# Substitutions in a nanobody against cyanophage Pam3 gp18

The surface this nanobody covers is a patch of strands and adjoining loops on a cyanophage baseplate Pam3 plug gp18 domain-containing protein from Enterobacterales. All structures and changes in binding described here are computed, not measured.

Target: MMATLYRLAVSSDPYQTMKVTVGDTKYQLSLRYNPVPTGGQWLVDITDAGISKALISGYALVCGVPVLKRTRLPFWLYLYDSSGNALNPFGGSDMGSRCILYLMDRSDDSD

Starting nanobody: EVQLLESGGGEVQPGGSLRLSCAASGFTISGSLMSWYRQAPGKQREWVSTIIFRDFKFYAESVKGRFTISRDNAKNTLYLQMSSLRAEDTAVYYCAKRDILDYGSGRPPPDYWGQGTLVTVKP

Modelled complex:
């Protein structure tokens, strides 16, 4: 069965959380912006929301490559730069506008 | 108006190769999620391969290493290069353009489909 691609509702808020259910597990995704590196960096944390267990902490969200694909999670993320230049999101309004976050549901492999 | 037209199907011996084409009109293929599906007689339609964004390619496990999805943006055409064909690959092959759903909106729709092209791998 084909993996399903979803657009996630994200914003430019430097701290934001959302919950997604993939397979039979609810995950909490937390996005945070770290302004310290030159150009800034967005990070994602993944928690198993049902047991409040941190699974991934501080994983970089970069454009143009699969994020979390090499993990055991039943999904991975893809950050798309709508300008076509694979430019990572910086502060301001990039996350949720120029940069669109997708989730690829691969839970058909997780049973 | 979105239209998809598959071609390149035919009969082939086991171990042979075919290249399927899907001519797209009404949208730009380079900015779309494009997939190949197949349906064998008496079976449900199954996913074969997907290409998205610039060059991100995915394959069903049953075809990985044997099939290659690609596209020619200048011709607005999607391809499926099939090699090492087996009898189990016999099916009608469909090109599809899929809409991306906002999370929480329900099941993804199969938005646009071609008419299909038959591939028969002789026993």
């Amino acid at each position: 069965m084909m993996a399903t691609l979803y657009r996630l509702a994200v914003s430019s808020d430097p701290y934001q959380t959302m919950k997604v259910t993939v397979g039979d597990t609810k995950y909490q995704l937390s996005l945070r912006y770290n302004p310290v590196p030159t150009g800034g960096q967005w990070l994602v944390d993944i928690t198993d929301a049902g047991i409040s267990k941190a699974l991934i902490s501080g994983y970089a969200l970069v454009c143009g490559v699969p994020v979390l694909k090499r993990t055991r999670l039943p999904f991975w993320l893809y950050l798309y730069d709508s300008s076509g230049n694979a430019l990572n999101p910086f502060g301001g309004s990039d996350m949720g506008s120029r940069c669109i976050l997708y989730l690829m549901d691969r839970s058909d492999d997780s049973d | 108006e979105v239209q998809l037209l598959e071609s390149g199907g035919g009969e082939v011996q086991p171990g042979g190769s075919l290249r399927l084409s899907c001519a797209a009109s009404g949208f730009t293929i380079s900015g779309s999620l494009m997939s190949w599906y197949r349906q064998a007689p008496g079976k449900q339609r199954e996913w074969v391969s997907t290409i998205i964004f610039r060059d991100f390619k995915f394959y069903a496990e049953s075809v990985k290493g044997r099939f290659t999805i690609s596209r020619d943006n200048a011709k607005n055409t999607l391809y499926l290069q099939m090699s090492s064909l087996r009898a189990e690959d016999t099916a009608v092959y469909y090109c599809a353009k899929r809409d991306i759903l906002d999370y929480g909106s329900g099941r993804p729709p199969p938005d646009y489909w071609g008419q299909g092209t038959l591939v028969t791998v002789k026993p």

Numbering runs sequentially along each chain, without an antibody scheme. Each mutant is built on the current lead, initially the starting nanobody, and compared with it.

## Ile100Met + Tyr103Asp

The starting nanobody cannot be placed reliably on the target, so its contacts are unknown. What happens when CDR3 takes methionine for Ile100 and aspartate for Tyr103?

The mutant comes out behind in the prediction and is dropped. Its placement is also uncertain, so contacts offer no explanation.

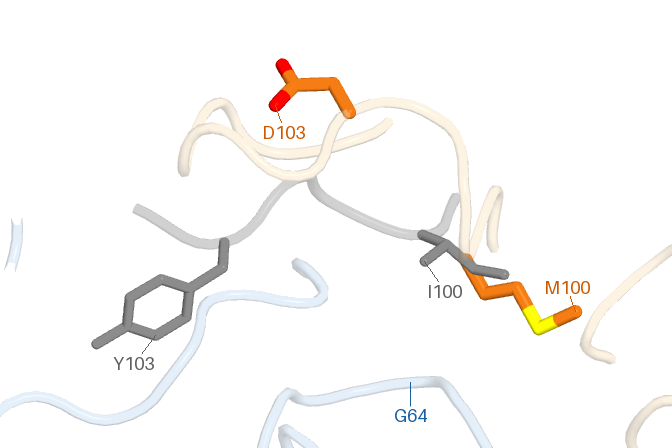
Ile100Met + Tyr103Asp near target Gly64, with the old binder laid onto the new pose; old side chains are gray, new ones orange and target residues blue. These views use one predicted model apiece and draw its polar contacts as dashes; a bond that most other predictions lack is treated as absent in the text.

## Phe56Leu

Still without contacts as a guide, what follows from trading aromatic Phe56 in CDR2 for leucine?

The modelled interface improves, making this the current lead. The nanobody now has a credible pose, with Leu56 against target Pro66, Trp76 and Tyr78. The smaller hydrophobic side chain may fit more easily among these rings.

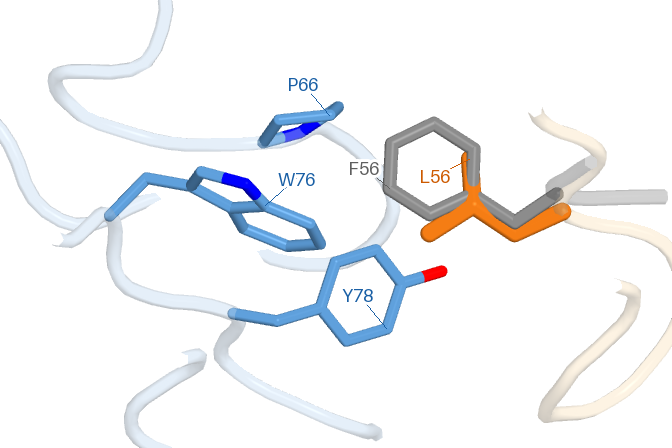
Phe56Leu with target Pro66, Trp76 and Tyr78.

## Asp102Tyr + Pro110Arg

In CDR3, Asp102 forms a salt bridge with target Arg7, while Pro110 makes no lasting contact. How do tyrosine and arginine fare in their places?

The pair is predicted to boost binding and is carried forward. Binder Tyr102 hydrogen-bonds to target Arg7 and lies along Arg7, Leu8 and Ala9, while Arg110 finds no steady partner. Binder Leu101 loses its backbone hydrogen bond to target Leu5 and its contact with Tyr6. This mutant alone cannot show which substitution helps.

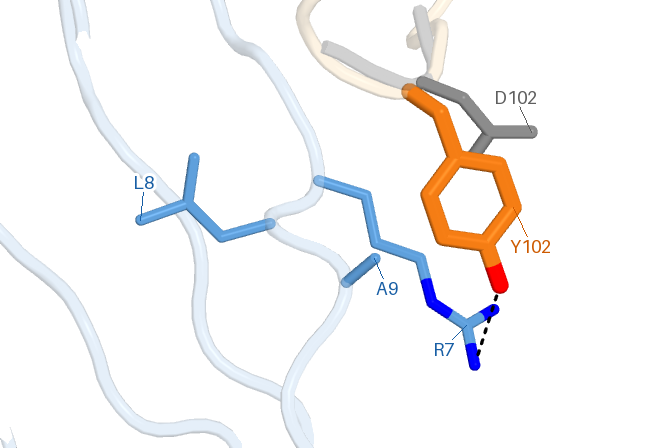
Asp102Tyr with target Arg7, Leu8 and Ala9.

## Tyr102Asp

What if binder Tyr102, which touches target Arg7, Leu8 and Ala9, returns to aspartate while Arg110 stays?

Predicted binding is about level, and the current lead keeps tyrosine. Aspartate restores the salt bridge and binder Leu101's contacts, perhaps offsetting the lost ring. This points to Arg110 as the source of the previous gain, though no direct contact explains it.

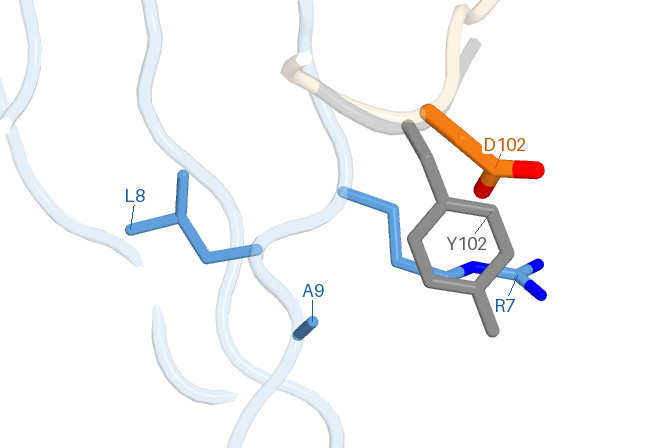
Tyr102Asp with target Arg7, Leu8 and Ala9.

## Tyr102Ile + Tyr103Glu

Binder Tyr102 hydrogen-bonds to target Arg7. Its neighbor Tyr103 rests on target Tyr6, Leu8 and Val20 and bonds to the backbones of Arg7 and Thr21. What do isoleucine and glutamate do here?

The mutant is inferior by the score and is set aside. Ile102 touches only target Arg7, without a hydrogen bond, and Glu103 keeps most contacts but loses the bond to target Thr21. Either loss could matter, as could placing a charge against hydrophobic residues.

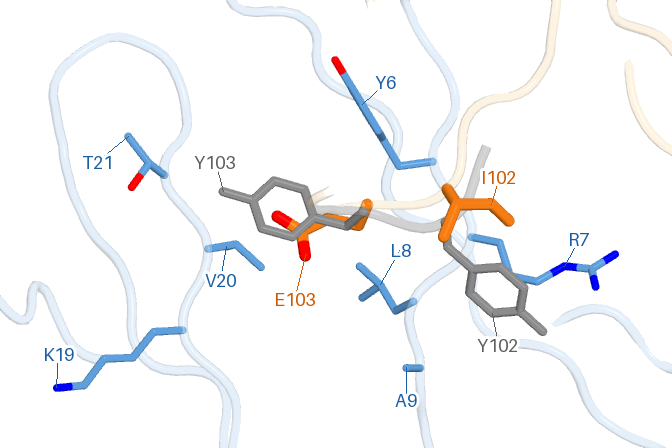
Tyr102Ile + Tyr103Glu with target Tyr6, Arg7, Leu8, Val20 and Thr21.

## Leu33Tyr

Leu33 in CDR1 touches only target Met2. How does a larger tyrosine compare?

It is expected to enhance affinity and joins the current lead. Tyr33 reaches target Met2, Ala3 and Leu5 and hydrogen-bonds to the Ala3 backbone, a wider reach that probably helps. Binder Leu101 regains its contacts with target Leu5 and Tyr6, although binder Arg98 loses a hydrogen bond to target Thr4.

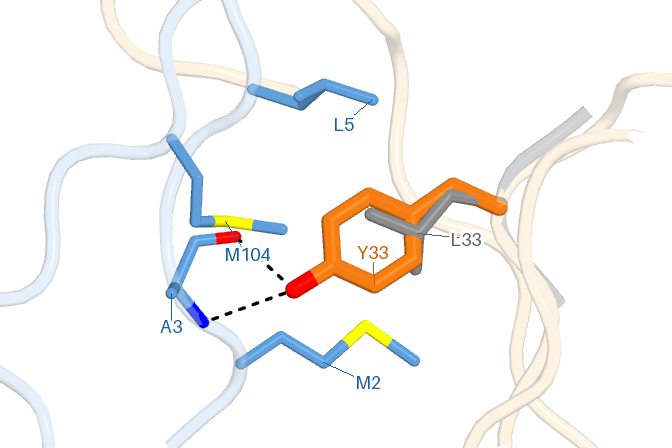
Leu33Tyr with target Met2, Ala3, Leu5 and Met104.

## Phe53Tyr

Phe53 in CDR2 sits among the target's Leu5, Tyr78, Tyr80 and Tyr102. What does adding a hydroxyl do?

The modelled interface deteriorates sharply, so phenylalanine stays. Tyr53 gains a hydrogen bond to target Tyr102 but leaves Leu5 and Tyr78, and binder Leu101 loses its grip on target Leu5 and Tyr6. Accommodating the polar group may pull the ring from its hydrophobic seat.

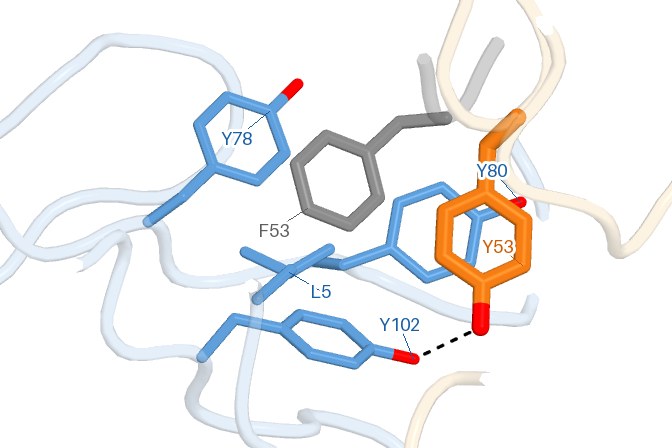
Phe53Tyr with target Leu5, Tyr78, Tyr80 and Tyr102.

## Phe58Leu

Phe58, also in CDR2, leans on target Lys69 and Trp76. What comes of shrinking it to leucine?

This mutant comes out ahead in the prediction and becomes the current lead. Leu58 only grazes the same two residues, so the contacts do not account for the gain.

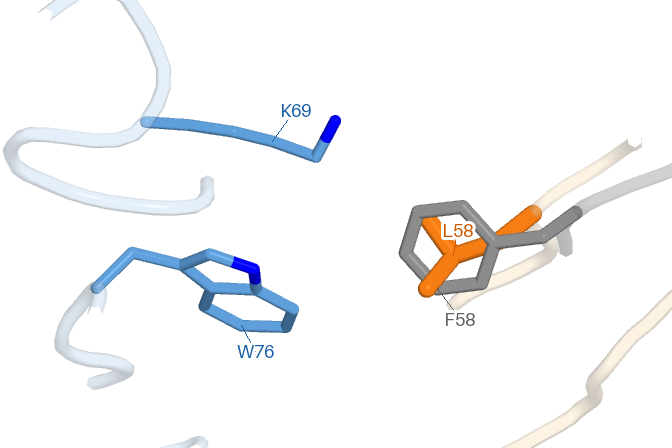
Phe58Leu with target Lys69 and Trp76.

## Ile100Pro

Ile100 in CDR3 presses against the target's Leu5 and Tyr102. How does proline serve there?

It is predicted to diminish binding greatly and is discarded. Pro100 touches both residues too, though binder Arg54 loses target Gly84. Proline restricts the backbone and lacks an amide hydrogen, so the cost may lie in the loop's shape.

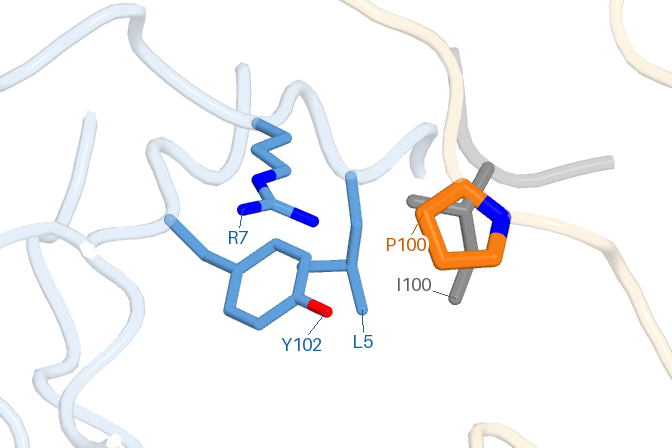
Ile100Pro with target Leu5, Arg7 and Tyr102.

## Leu56Gln

Binder Leu56 nestles against target Pro66, Trp76 and Tyr78. What if it becomes glutamine, similar in size but polar?

The mutant falls far behind in the prediction, and leucine remains. Gln56 merely brushes target Pro66 and Lys69, and binder Leu101 again loses target Leu5 and Tyr6. An amide seems poorly suited to this ring-lined patch.

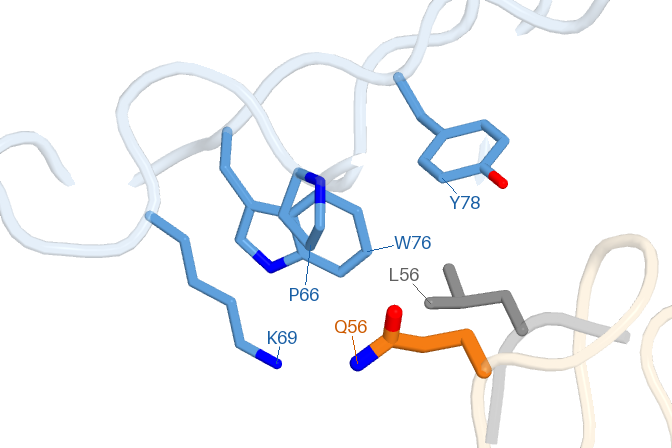
Leu56Gln with target Pro66, Lys69, Trp76 and Tyr78.

## Ile100Leu

Does it matter if binder Ile100, in contact with the target's Leu5 and Tyr102, becomes its isomer leucine?

The substitution is expected to reduce affinity steeply and is not kept. Leu100 holds target Leu5 but loses target Tyr102. Together with the proline result, this suggests that isoleucine's particular shape matters beyond its hydrophobicity.

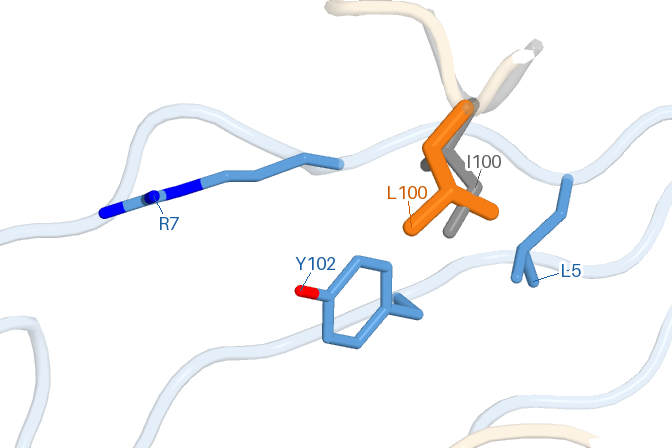
Ile100Leu with target Leu5, Arg7 and Tyr102.

## Ser35Asp + Tyr102Asp

Ser35 in CDR1 skims target Met2, while binder Tyr102 rests on and hydrogen-bonds to target Arg7. What happens with aspartate at both positions?

The result is superior by the score, and both are adopted. Asp35 has no stable contact, and Asp102 lightly touches target Tyr6 and Arg7. Elsewhere, framework Trp47 meets target Met1, and binder Arg98 bonds to the backbone of target Ala3, against which binder Tyr33 no longer rests. The benefit may be indirect and cannot be assigned to either substitution.

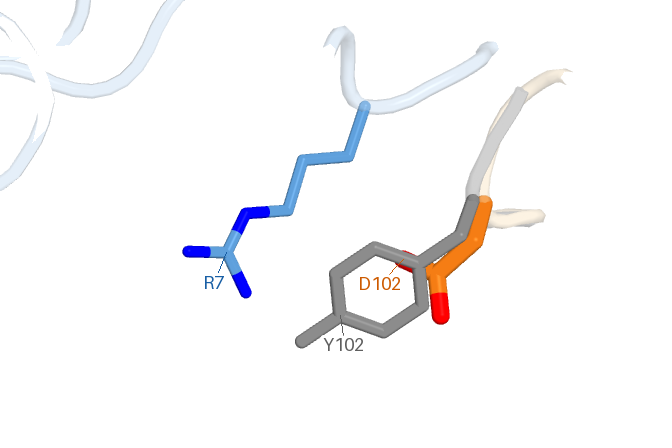
Tyr102Asp with target Arg7.

## Phe53Trp

How does the target cluster of Leu5, Tyr78, Tyr80 and Tyr102 respond when its partner, binder Phe53, grows to tryptophan?

The modelled interface deteriorates, leaving the current lead in place. Trp53 keeps all four contacts, but binder Leu56 loses target Trp76 and binder Arg98 loses its bond to target Ala3. The extra bulk may nudge the nanobody out of position.

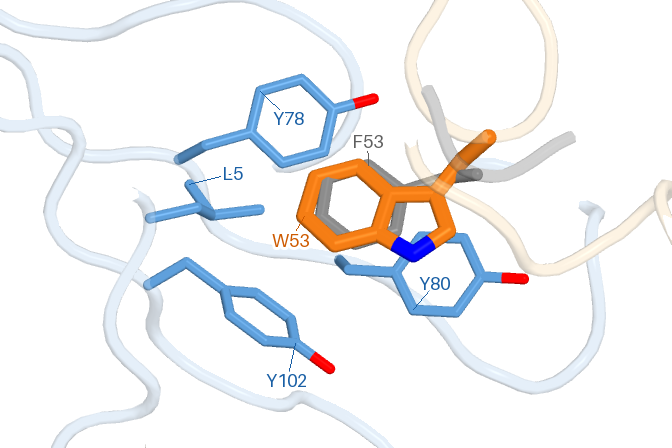
Phe53Trp with target Leu5, Tyr78, Tyr80 and Tyr102.

## Phe53Ala

And what if binder Phe53, with those same four partners, is cut back to alanine?

Predicted binding drops heavily, and the mutant is rejected. Ala53 reaches only target Tyr80. Binder Asp102 gains a salt bridge with target Arg7, which apparently cannot make up for the missing ring.

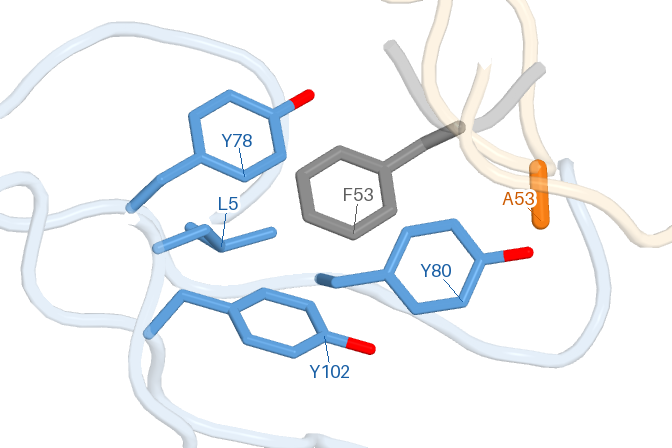
Phe53Ala with target Leu5, Tyr78, Tyr80 and Tyr102.

## Arg98Phe + Asp102Asn

In CDR3, Arg98 bonds to the backbone of target Ala3, and Asp102 grazes target Tyr6 and Arg7. What follows when phenylalanine and asparagine remove both charges?

The prediction is essentially unchanged, so the current lead stands. Phe98 lies against target Met2, Asn102 remains peripheral, and binder Tyr33, Asp35 and Tyr37 pick up contacts with target Met1. These gains may balance the lost hydrogen bond.

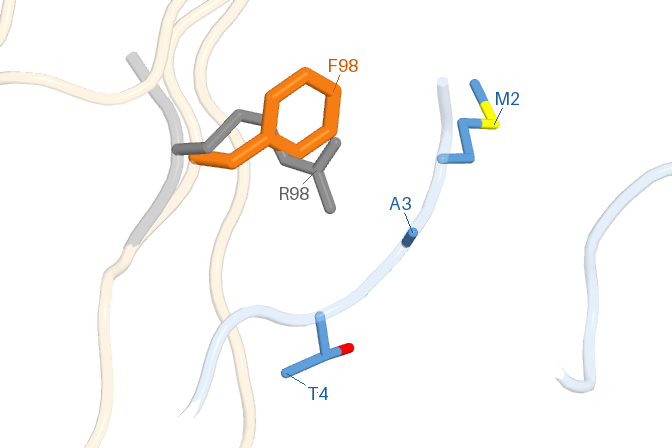
Arg98Phe with target Met2, Ala3 and Thr4.

## Tyr33Phe + Leu56Ile

Binder Tyr33 now covers target Leu5 and Met104, and binder Leu56 meets target Pro66, Trp76 and Tyr78. How do their close relatives phenylalanine and isoleucine compare?

Together they are predicted to diminish binding, and neither is kept. Phe33 retains both contacts, while Ile56 loses target Trp76. The altered branching may be responsible, but the missing hydroxyl cannot be ruled out.

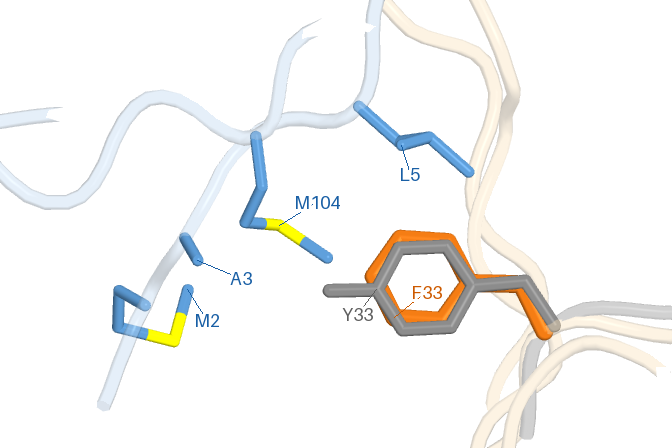
Tyr33Phe with target Met2, Ala3, Leu5 and Met104.

## Leu33Tyr + Ser35Asp + Phe56Leu + Phe58Leu + Pro110Arg

The best design overall carries these five substitutions, with position 102 back at its starting aspartate. It comes out far ahead of the start in the prediction, with a confidently modelled interface.

Final nanobody: EVQLLESGGGEVQPGGSLRLSCAASGFTISGSYMDWYRQAPGKQREWVSTIIFRDLKLYAESVKGRFTISRDNAKNTLYLQMSSLRAEDTAVYYCAKRDILDYGSGRPPRDYWGQGTLVTVKP

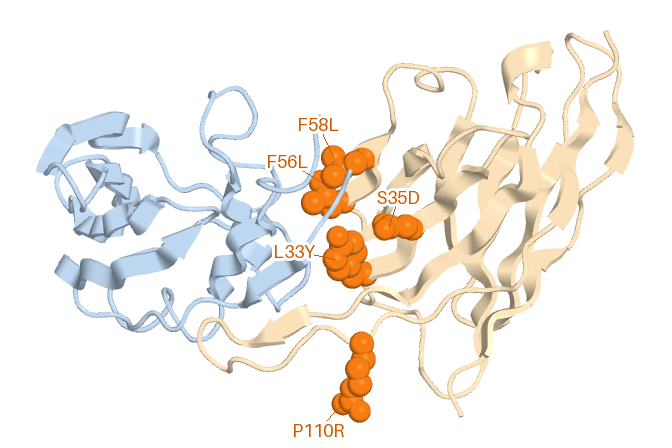
The final complex, with the target pale blue, the binder pale orange and side chains that differ from the start as orange spheres.

What, then, does this target want? The predictions favor closely fitted hydrophobic side chains: phenylalanine at 53 among target Leu5, Tyr78, Tyr80 and Tyr102, isoleucine at 100 beside it, and leucine at 56 against target Pro66, Trp76 and Tyr78. They also favor tyrosine at 33 and leucine at 58. Binder Leu101 and Tyr103 add backbone hydrogen bonds along the target strand bearing Leu5 and Arg7.

Binder positions 98 and 102 appear more tolerant, and Asp35 and Arg110 accompany predicted gains without steady contacts. The models argue against a polar side chain at 56, leucine or proline at 100, and enlarging, removing or hydroxylating the ring at 53. Acidic residues at 103 also look unfavorable, though they appear only alongside other substitutions.